A tyrosine on a loop of bacterial ribosome recycling factor is the landmark of this site, with the CDR3 loop of a designed nanobody gathered around it.

The target sequence: MSDIINETKSRMQKSIESLSRELANISAGRANSNLLNGVTVDYYGAPTPVQQLASINVPEARLLVISPYDKTSVADIEKAIIAANLGVNPTSDGEVIRIAVLP

The starting nanobody: QVQLVESGGGLVQPGGSLRLSCAASRSLSDLFFVGWYRQAPGKERESVASHATGQPPYYADSVKGRFTISRDNAKNTVYLQMNSLKPEDTAVYYCTTPDEERGEMSWGQGTQVTVSS

Here is the predicted structure of the unmutated complex.
């Protein structure tokens, strides 16, 4: 019984530590591909992590660029990012999606 | 239309290995995206691994470093090598690829993987 409680506590602490590192990167005004962790896209009816459908690059300190492998998915990926309510405003040129990370 | 048949599941002890196979009815070189999903009892189907042509493979965090997806175009087969298996990996495993004509995923029938003493 106590071993299960200790294991759960440890897993929760690791999750908090991971989130804290990612929030610190955002707070420093640096783009990080981990911002999109947990974002899923409806891909042919299946919930599919955005990382399965696009490369995610950080070409500049405050810019995240999402390059869909399948260009027909651009609008669906952008919609999924907006729906995730991450406090970002993605923009799209029909081929790539750009997210400017504010300080 | 694409038909997919999974095989290679079974009962294995924790720490063991299995290799799942997914035979495709079409040339694998024509399939842009192939994926492995799994569904445990009472849970929603979740992505495990996938590969889009010309890109690095994707793995869920829970399986990174333990599972490897690969394609063998000569055998028209997608594989999932599963090492260091844990009881939490117990699920029905499905391979999938888009069916562009129907606008939906094509799924295999699934293969059961059970990790238990």

Every structure and outcome here comes from computation, not measurement. Numbering runs sequentially along each chain, without an antibody scheme, and all mutations are in the binder.

That landmark is target Tyr44, met at the start by binder Pro98, Glu100 and Met105. CDR1 and CDR2 cover target Gln52 and Tyr69. Each variant is built on and compared with the incumbent, the best design so far.

Q: Will the target be bound less tightly after G103R?

A: No, about equally tightly, the prediction says. Glycine and arginine both only graze target Tyr44, so the added charge seems to find no partner. The starting design stays.

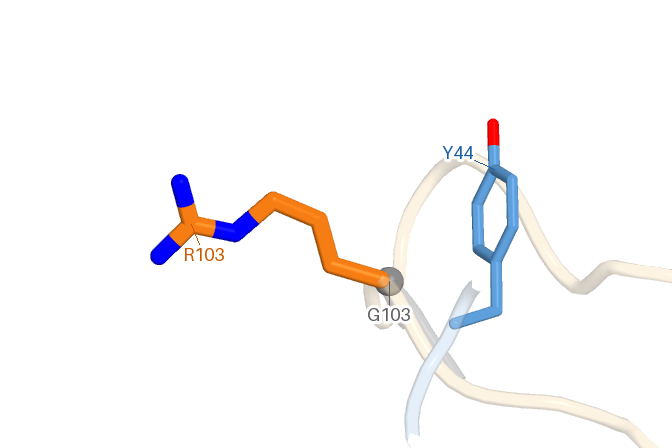
G103R beside target Tyr44, with the old residue in gray, the new in orange and the target in blue. The close-ups each come from a single predicted structure, whose polar contacts are dashed; a bond that most other predictions lack is treated as absent in the text.

Q: Do F32I, Y58N, G103L and E104Y bring stronger binding than the incumbent's?

A: No, predicted binding weakens sharply, and no reliable pose emerges. Binder Phe32 originally rests on target Tyr69, and binder Tyr58 on target Pro49, Gln51 and Gln52. Losing both rings plausibly matters more than changing the peripheral positions 103 and 104.

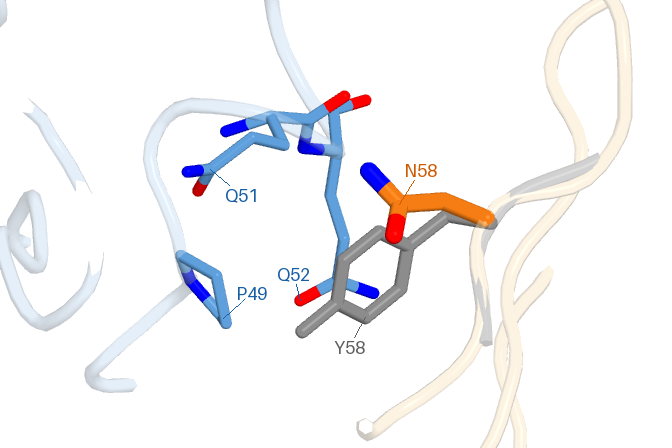
Y58N with target Pro49, Gln51 and Gln52.

Q: Do Y58N, P98V and E104R strengthen or weaken the complex?

A: They weaken the modelled complex greatly, leaving its arrangement uncertain. Asparagine offers less surface than binder Tyr58, and valine replaces a proline set against target Tyr43 and Tyr44. No single mutation can be blamed.

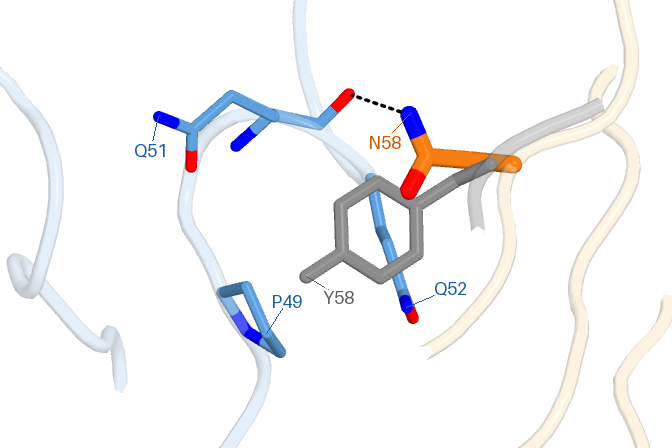
Target Pro49, Gln51 and Gln52 around Y58N.

Q: Will the target be held less tightly after S50N, P98A and G103T?

A: Yes, far less tightly in the prediction, which settles on no pose. Binder Ser50 hydrogen-bonds to target Gln52 in the incumbent. A longer amide may crowd that spot, while alanine at 98 may cover the target tyrosines less well.

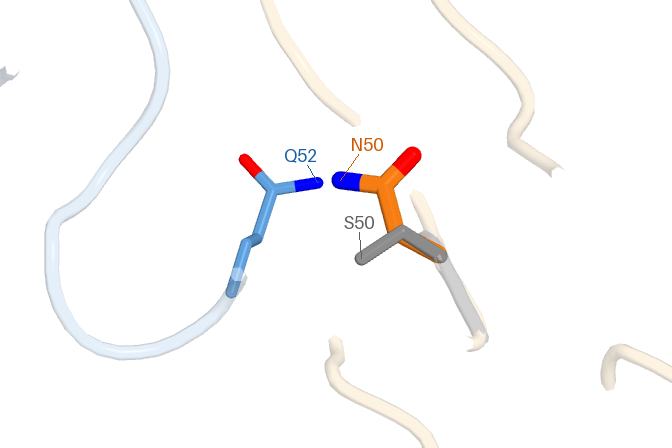
S50N next to target Gln52.

Q: Does stronger binding follow from F33D, A52K and E104L?

A: No, computed binding is much weaker, with no trustworthy placement. Binder Phe33 lies against target Tyr43, Gln52 and Leu53, and binder Ala52 against target Tyr69. Charges at these packed positions would probably be costly to bury.

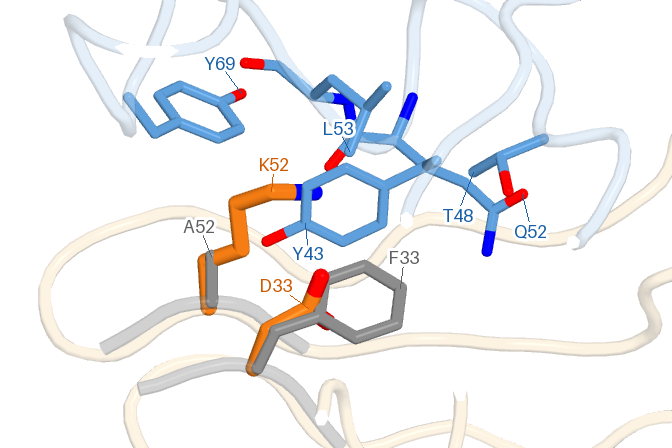
F33D and A52K among target Tyr43, Thr48, Gln52, Leu53 and Tyr69.

Q: Do Q55K, Y58F, E100K and G103R strengthen or weaken the complex?

A: They strengthen the predicted complex, and this variant becomes the incumbent. Each position keeps its target partners: Tyr69 for 55, the Pro49, Gln51 and Gln52 patch for 58, and Tyr44 for 100 and, faintly, 103. Binder Tyr37 gains packing with target Ala46. The hydroxyl at 58 looks dispensable and extra positive charge may help, but the credit cannot be divided.

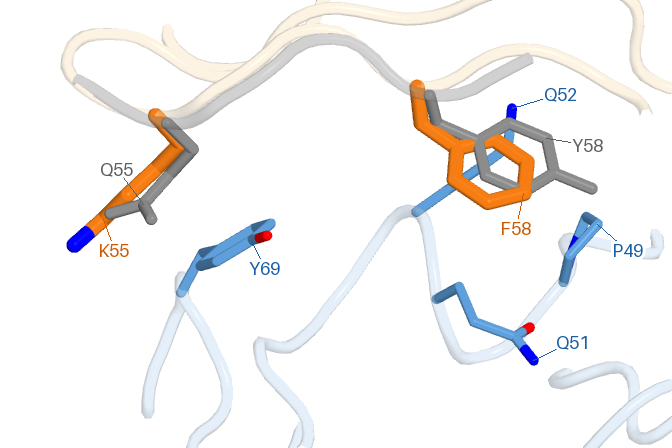
Y58F and Q55K with target Pro49, Gln51, Gln52 and Tyr69.

Q: Will the target be bound less tightly after A52P?

A: No, it is predicted to be bound more tightly, so A52P carries forward. Proline meets target Tyr69 as alanine does, while binder Phe33 loses target Leu53. The contacts do not explain the gain, though proline may stiffen CDR2 in a useful shape.

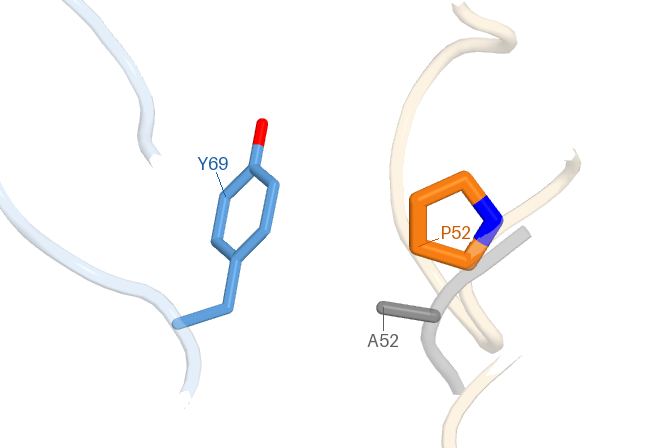
A52P beside target Tyr69.

Q: Do F32N, F33S, F58P and R103K produce stronger binding than the incumbent's?

A: No, expected binding falls steeply, and the binder cannot be placed with confidence. Three rings go at once: binder Phe32 from target Tyr69 and Asp70, binder Phe33 from target Tyr43, and binder Phe58 from the target's Gln52 patch. That probably removes too much nonpolar surface.

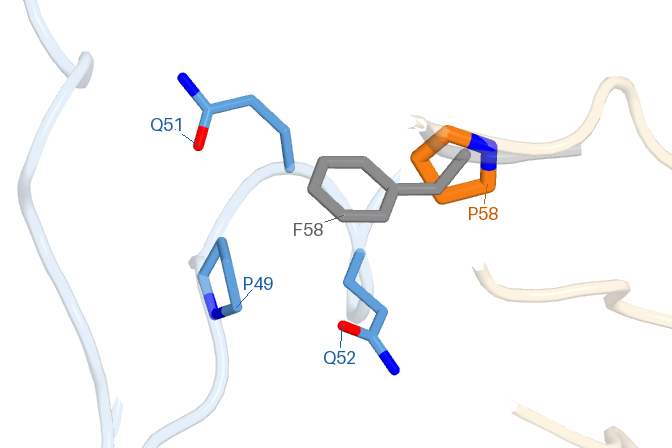
F58P with target Pro49, Gln51 and Gln52.

Q: Does F33I strengthen or weaken the complex?

A: It weakens the computed complex greatly. Phenylalanine sits against target Tyr43, whereas isoleucine only brushes target Tyr43 and Gln52. Binder Ser47 also loses target Pro49. Being hydrophobic is apparently not enough here without the ring's reach and flat face.

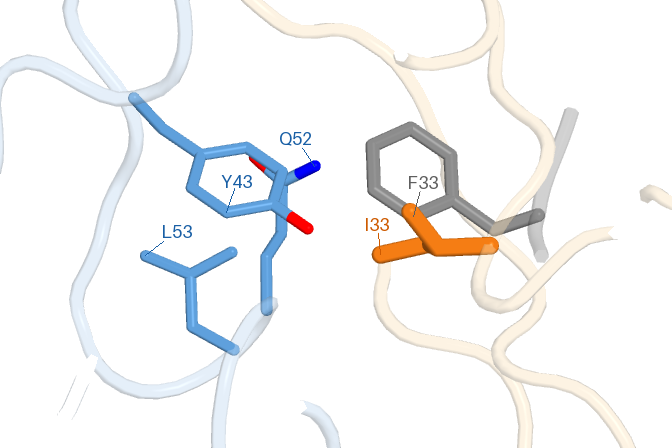
F33I near target Tyr43, Gln52 and Leu53.

Q: Will the grip on the target loosen after S50H, P52V and F58S?

A: Yes, the modelled grip is far looser. Binder His50 adds a hydrogen bond to target Gln52, and binder Val52 still meets target Tyr69. But serine at 58 keeps only target Gln52, giving up Pro49 and Gln51. Lost packing, or the lost proline, may outweigh the new bond.

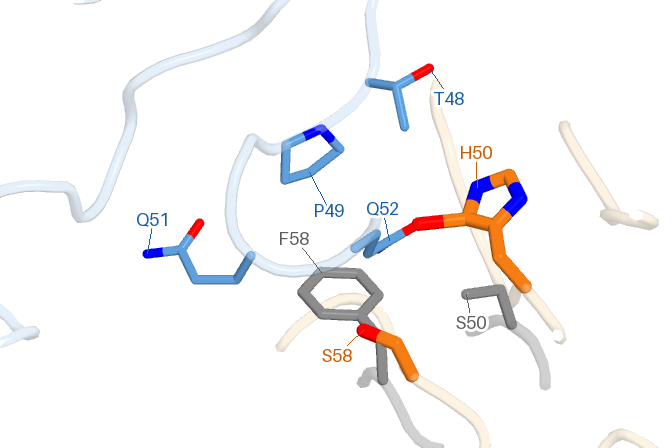
F58S and S50H with target Thr48, Pro49, Gln51 and Gln52.

Q: Do P52F, K55R, F58N and P98I bring about stronger binding?

A: No, predicted binding is much weaker, and the pose moves. Position 52 trades target Tyr69 for Tyr43, positions 55 and 58 lose steady contact, and 98 leaves target Tyr43 and Tyr44 to skim Tyr69. Binder Ser47, Ser50 and Lys100 lose packing too, suggesting that the reshaped surface no longer fits.

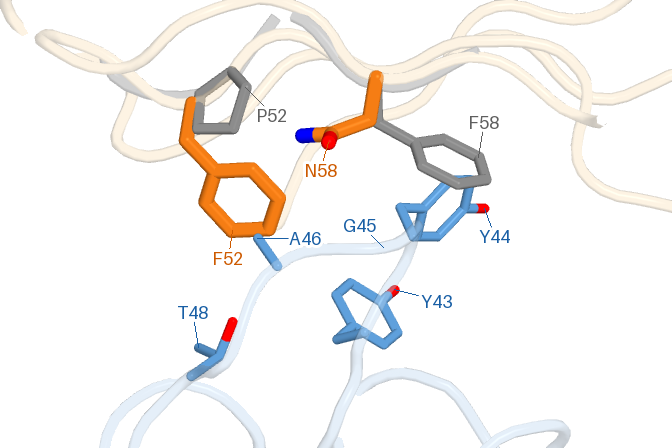
F58N and P52F with target Tyr43, Tyr44, Gly45, Ala46 and Thr48.

Q: Does M105A strengthen or weaken the complex?

A: It weakens the predicted complex severely, leaving no dependable pose. Binder Met105 spans target Tyr43, Tyr44 and Ala46 and shares a backbone hydrogen bond with that Tyr44. Alanine is presumably too short to fill this space.

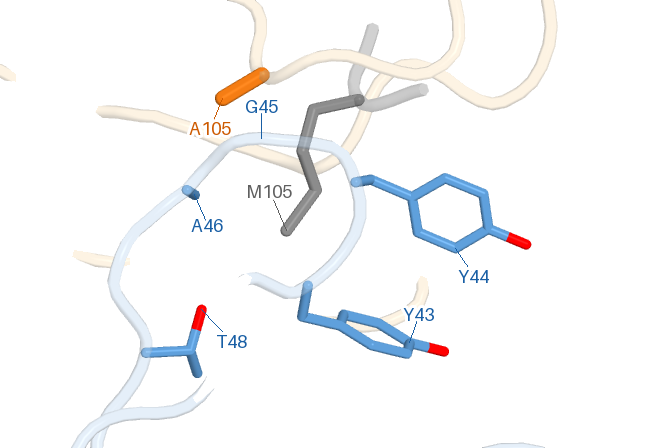
M105A among target Tyr43, Tyr44, Gly45, Ala46 and Thr48.

Q: Will the target be bound less tightly after P98V?

A: Yes, less tightly, as computed. Valine retains proline's contacts with target Tyr43 and Tyr44, but its neighbors suffer. Binder Lys100 loses target Tyr44 and a salt bridge to target Asp70, and binder Met105 loses its backbone hydrogen bond. Proline may brace this conformation of CDR3.

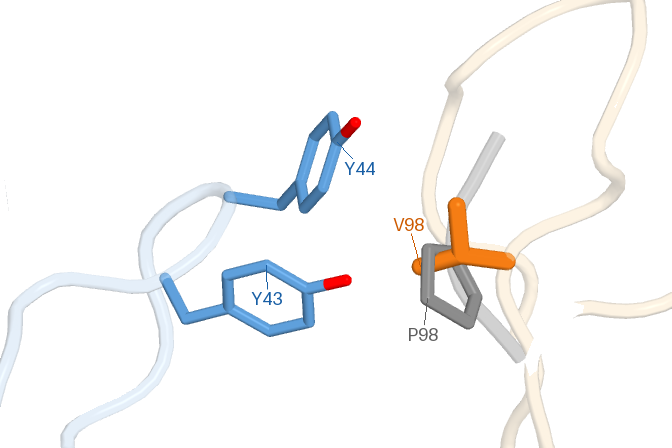
P98V beside target Tyr43 and Tyr44.

Q: Does D99E give stronger binding than the incumbent's?

A: No, predicted binding roughly matches it, and the incumbent stays. Either acid makes only glancing contact with target Tyr44. Binder Met105 loses its backbone hydrogen bond, apparently at little cost.

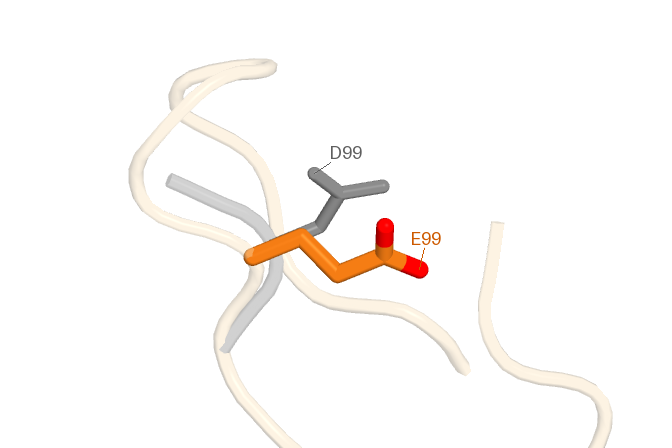
D99E, with no target residue near enough to draw.

Q: Do L31M, P98V and M105A together strengthen or weaken the complex?

A: They strengthen the modelled complex, making a new incumbent, although P98V and M105A each hurt alone. The binder changes pose. Position 98 moves from target Tyr43 and Tyr44 to Tyr69 and Asp70. Position 105 gives up target Tyr43 and Ala46 but stays against Tyr44, while its backbone now bonds to target Asp70.

Binder Phe33 switches from target Tyr43 to Tyr69, and framework Glu44 and Arg45 pick up target Pro47 and Ala46. Binder Phe32 and Ser47 let go of target Asp70 and Pro49, respectively. The new pose seems to suit side chains that the old one does not. Position 31 has no steady contact before or after, so its role is unresolved.

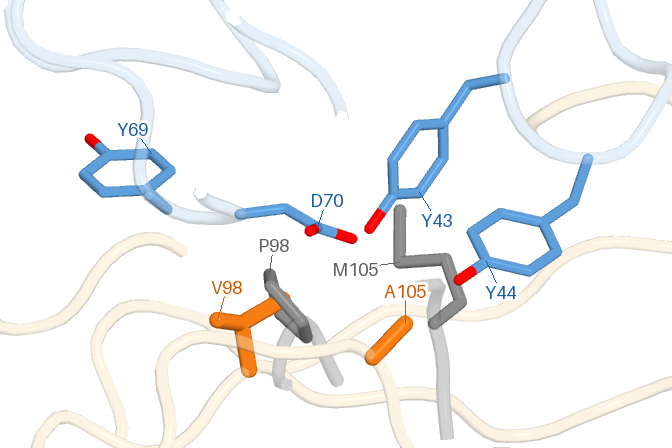
M105A and P98V with target Tyr43, Tyr44, Tyr69 and Asp70.

Q: Will the target be held less tightly after A105N?

A: Yes, far less tightly by prediction, with no convincing pose. Binder Ala105 tucks against target Tyr44 while bonding to target Asp70. A larger, polar side chain may not fit that arrangement.

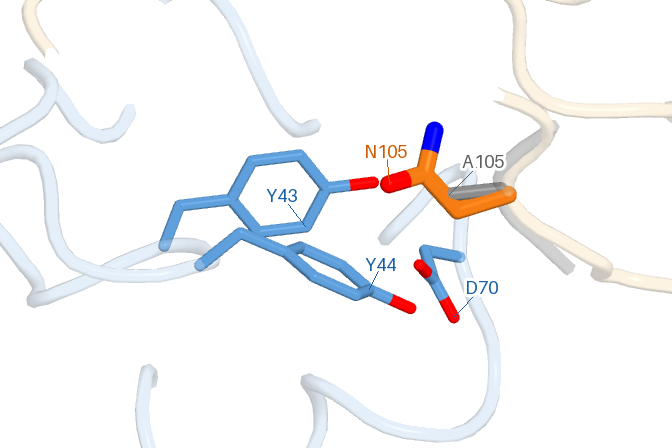
A105N near target Tyr43, Tyr44 and Asp70.

Q: Does R102N bring stronger binding than the incumbent's?

A: No, expected binding is about the same, and the mutation is not kept. Both side chains only brush target Lys71. The backbone bond from binder Ala105 to target Asp70 disappears without an evident penalty.

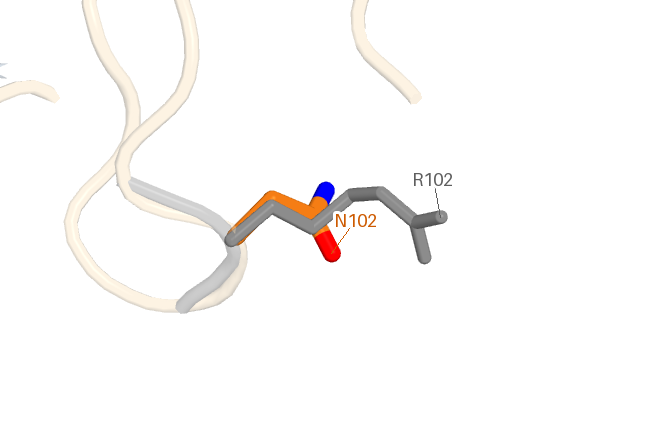
R102N, with no target residue within drawing range.

The best design overall carries L31M, A52P, Q55K, Y58F, P98V, E100K, G103R and M105A. It is predicted to bind far better than the start, through a confidently modelled interface.

Its sequence: QVQLVESGGGLVQPGGSLRLSCAASRSLSDMFFVGWYRQAPGKERESVASHPTGKPPFYADSVKGRFTISRDNAKNTVYLQMNSLKPEDTAVYYCTTVDKERREASWGQGTQVTVSS

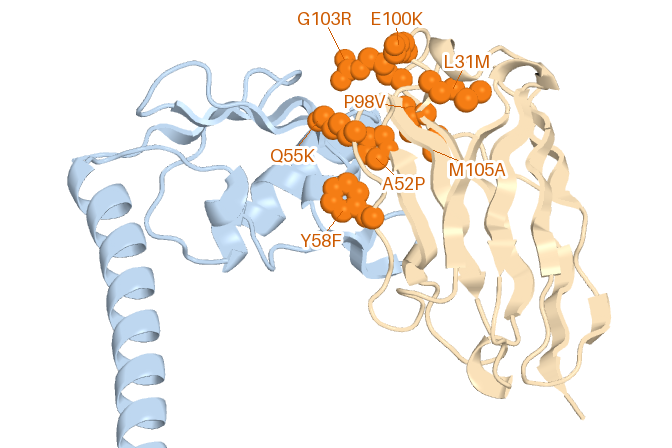
The final complex, with the target pale blue, the binder pale orange and the mutated side chains as orange spheres.

The predictions favor aromatic rings at binder positions 32 and 33 against target Tyr69, and at 58 against target Gln51 and Gln52, though only at 33 is ring loss tested alone. They also favor proline at 52 and retain a small serine at 50. The framework takes part: binder Tyr37 and Ser47 hydrogen-bond to target Thr48 and Gln52, and binder Trp107 covers target Tyr43 and Tyr44.

In CDR3, the favored residues come as sets: proline at 98 with methionine at 105, or, better, valine with alanine alongside binder Met31. In the final pose, the once peripheral binder Arg103 bonds to the backbone of target Pro68, Tyr69 and Lys71 and forms a salt bridge with target Glu95, while binder Glu104 pairs with target Lys71. The predictions argue against stripping the rings, putting charges at 33 and 52 together, placing asparagine at 105, or making either P98V or M105A alone.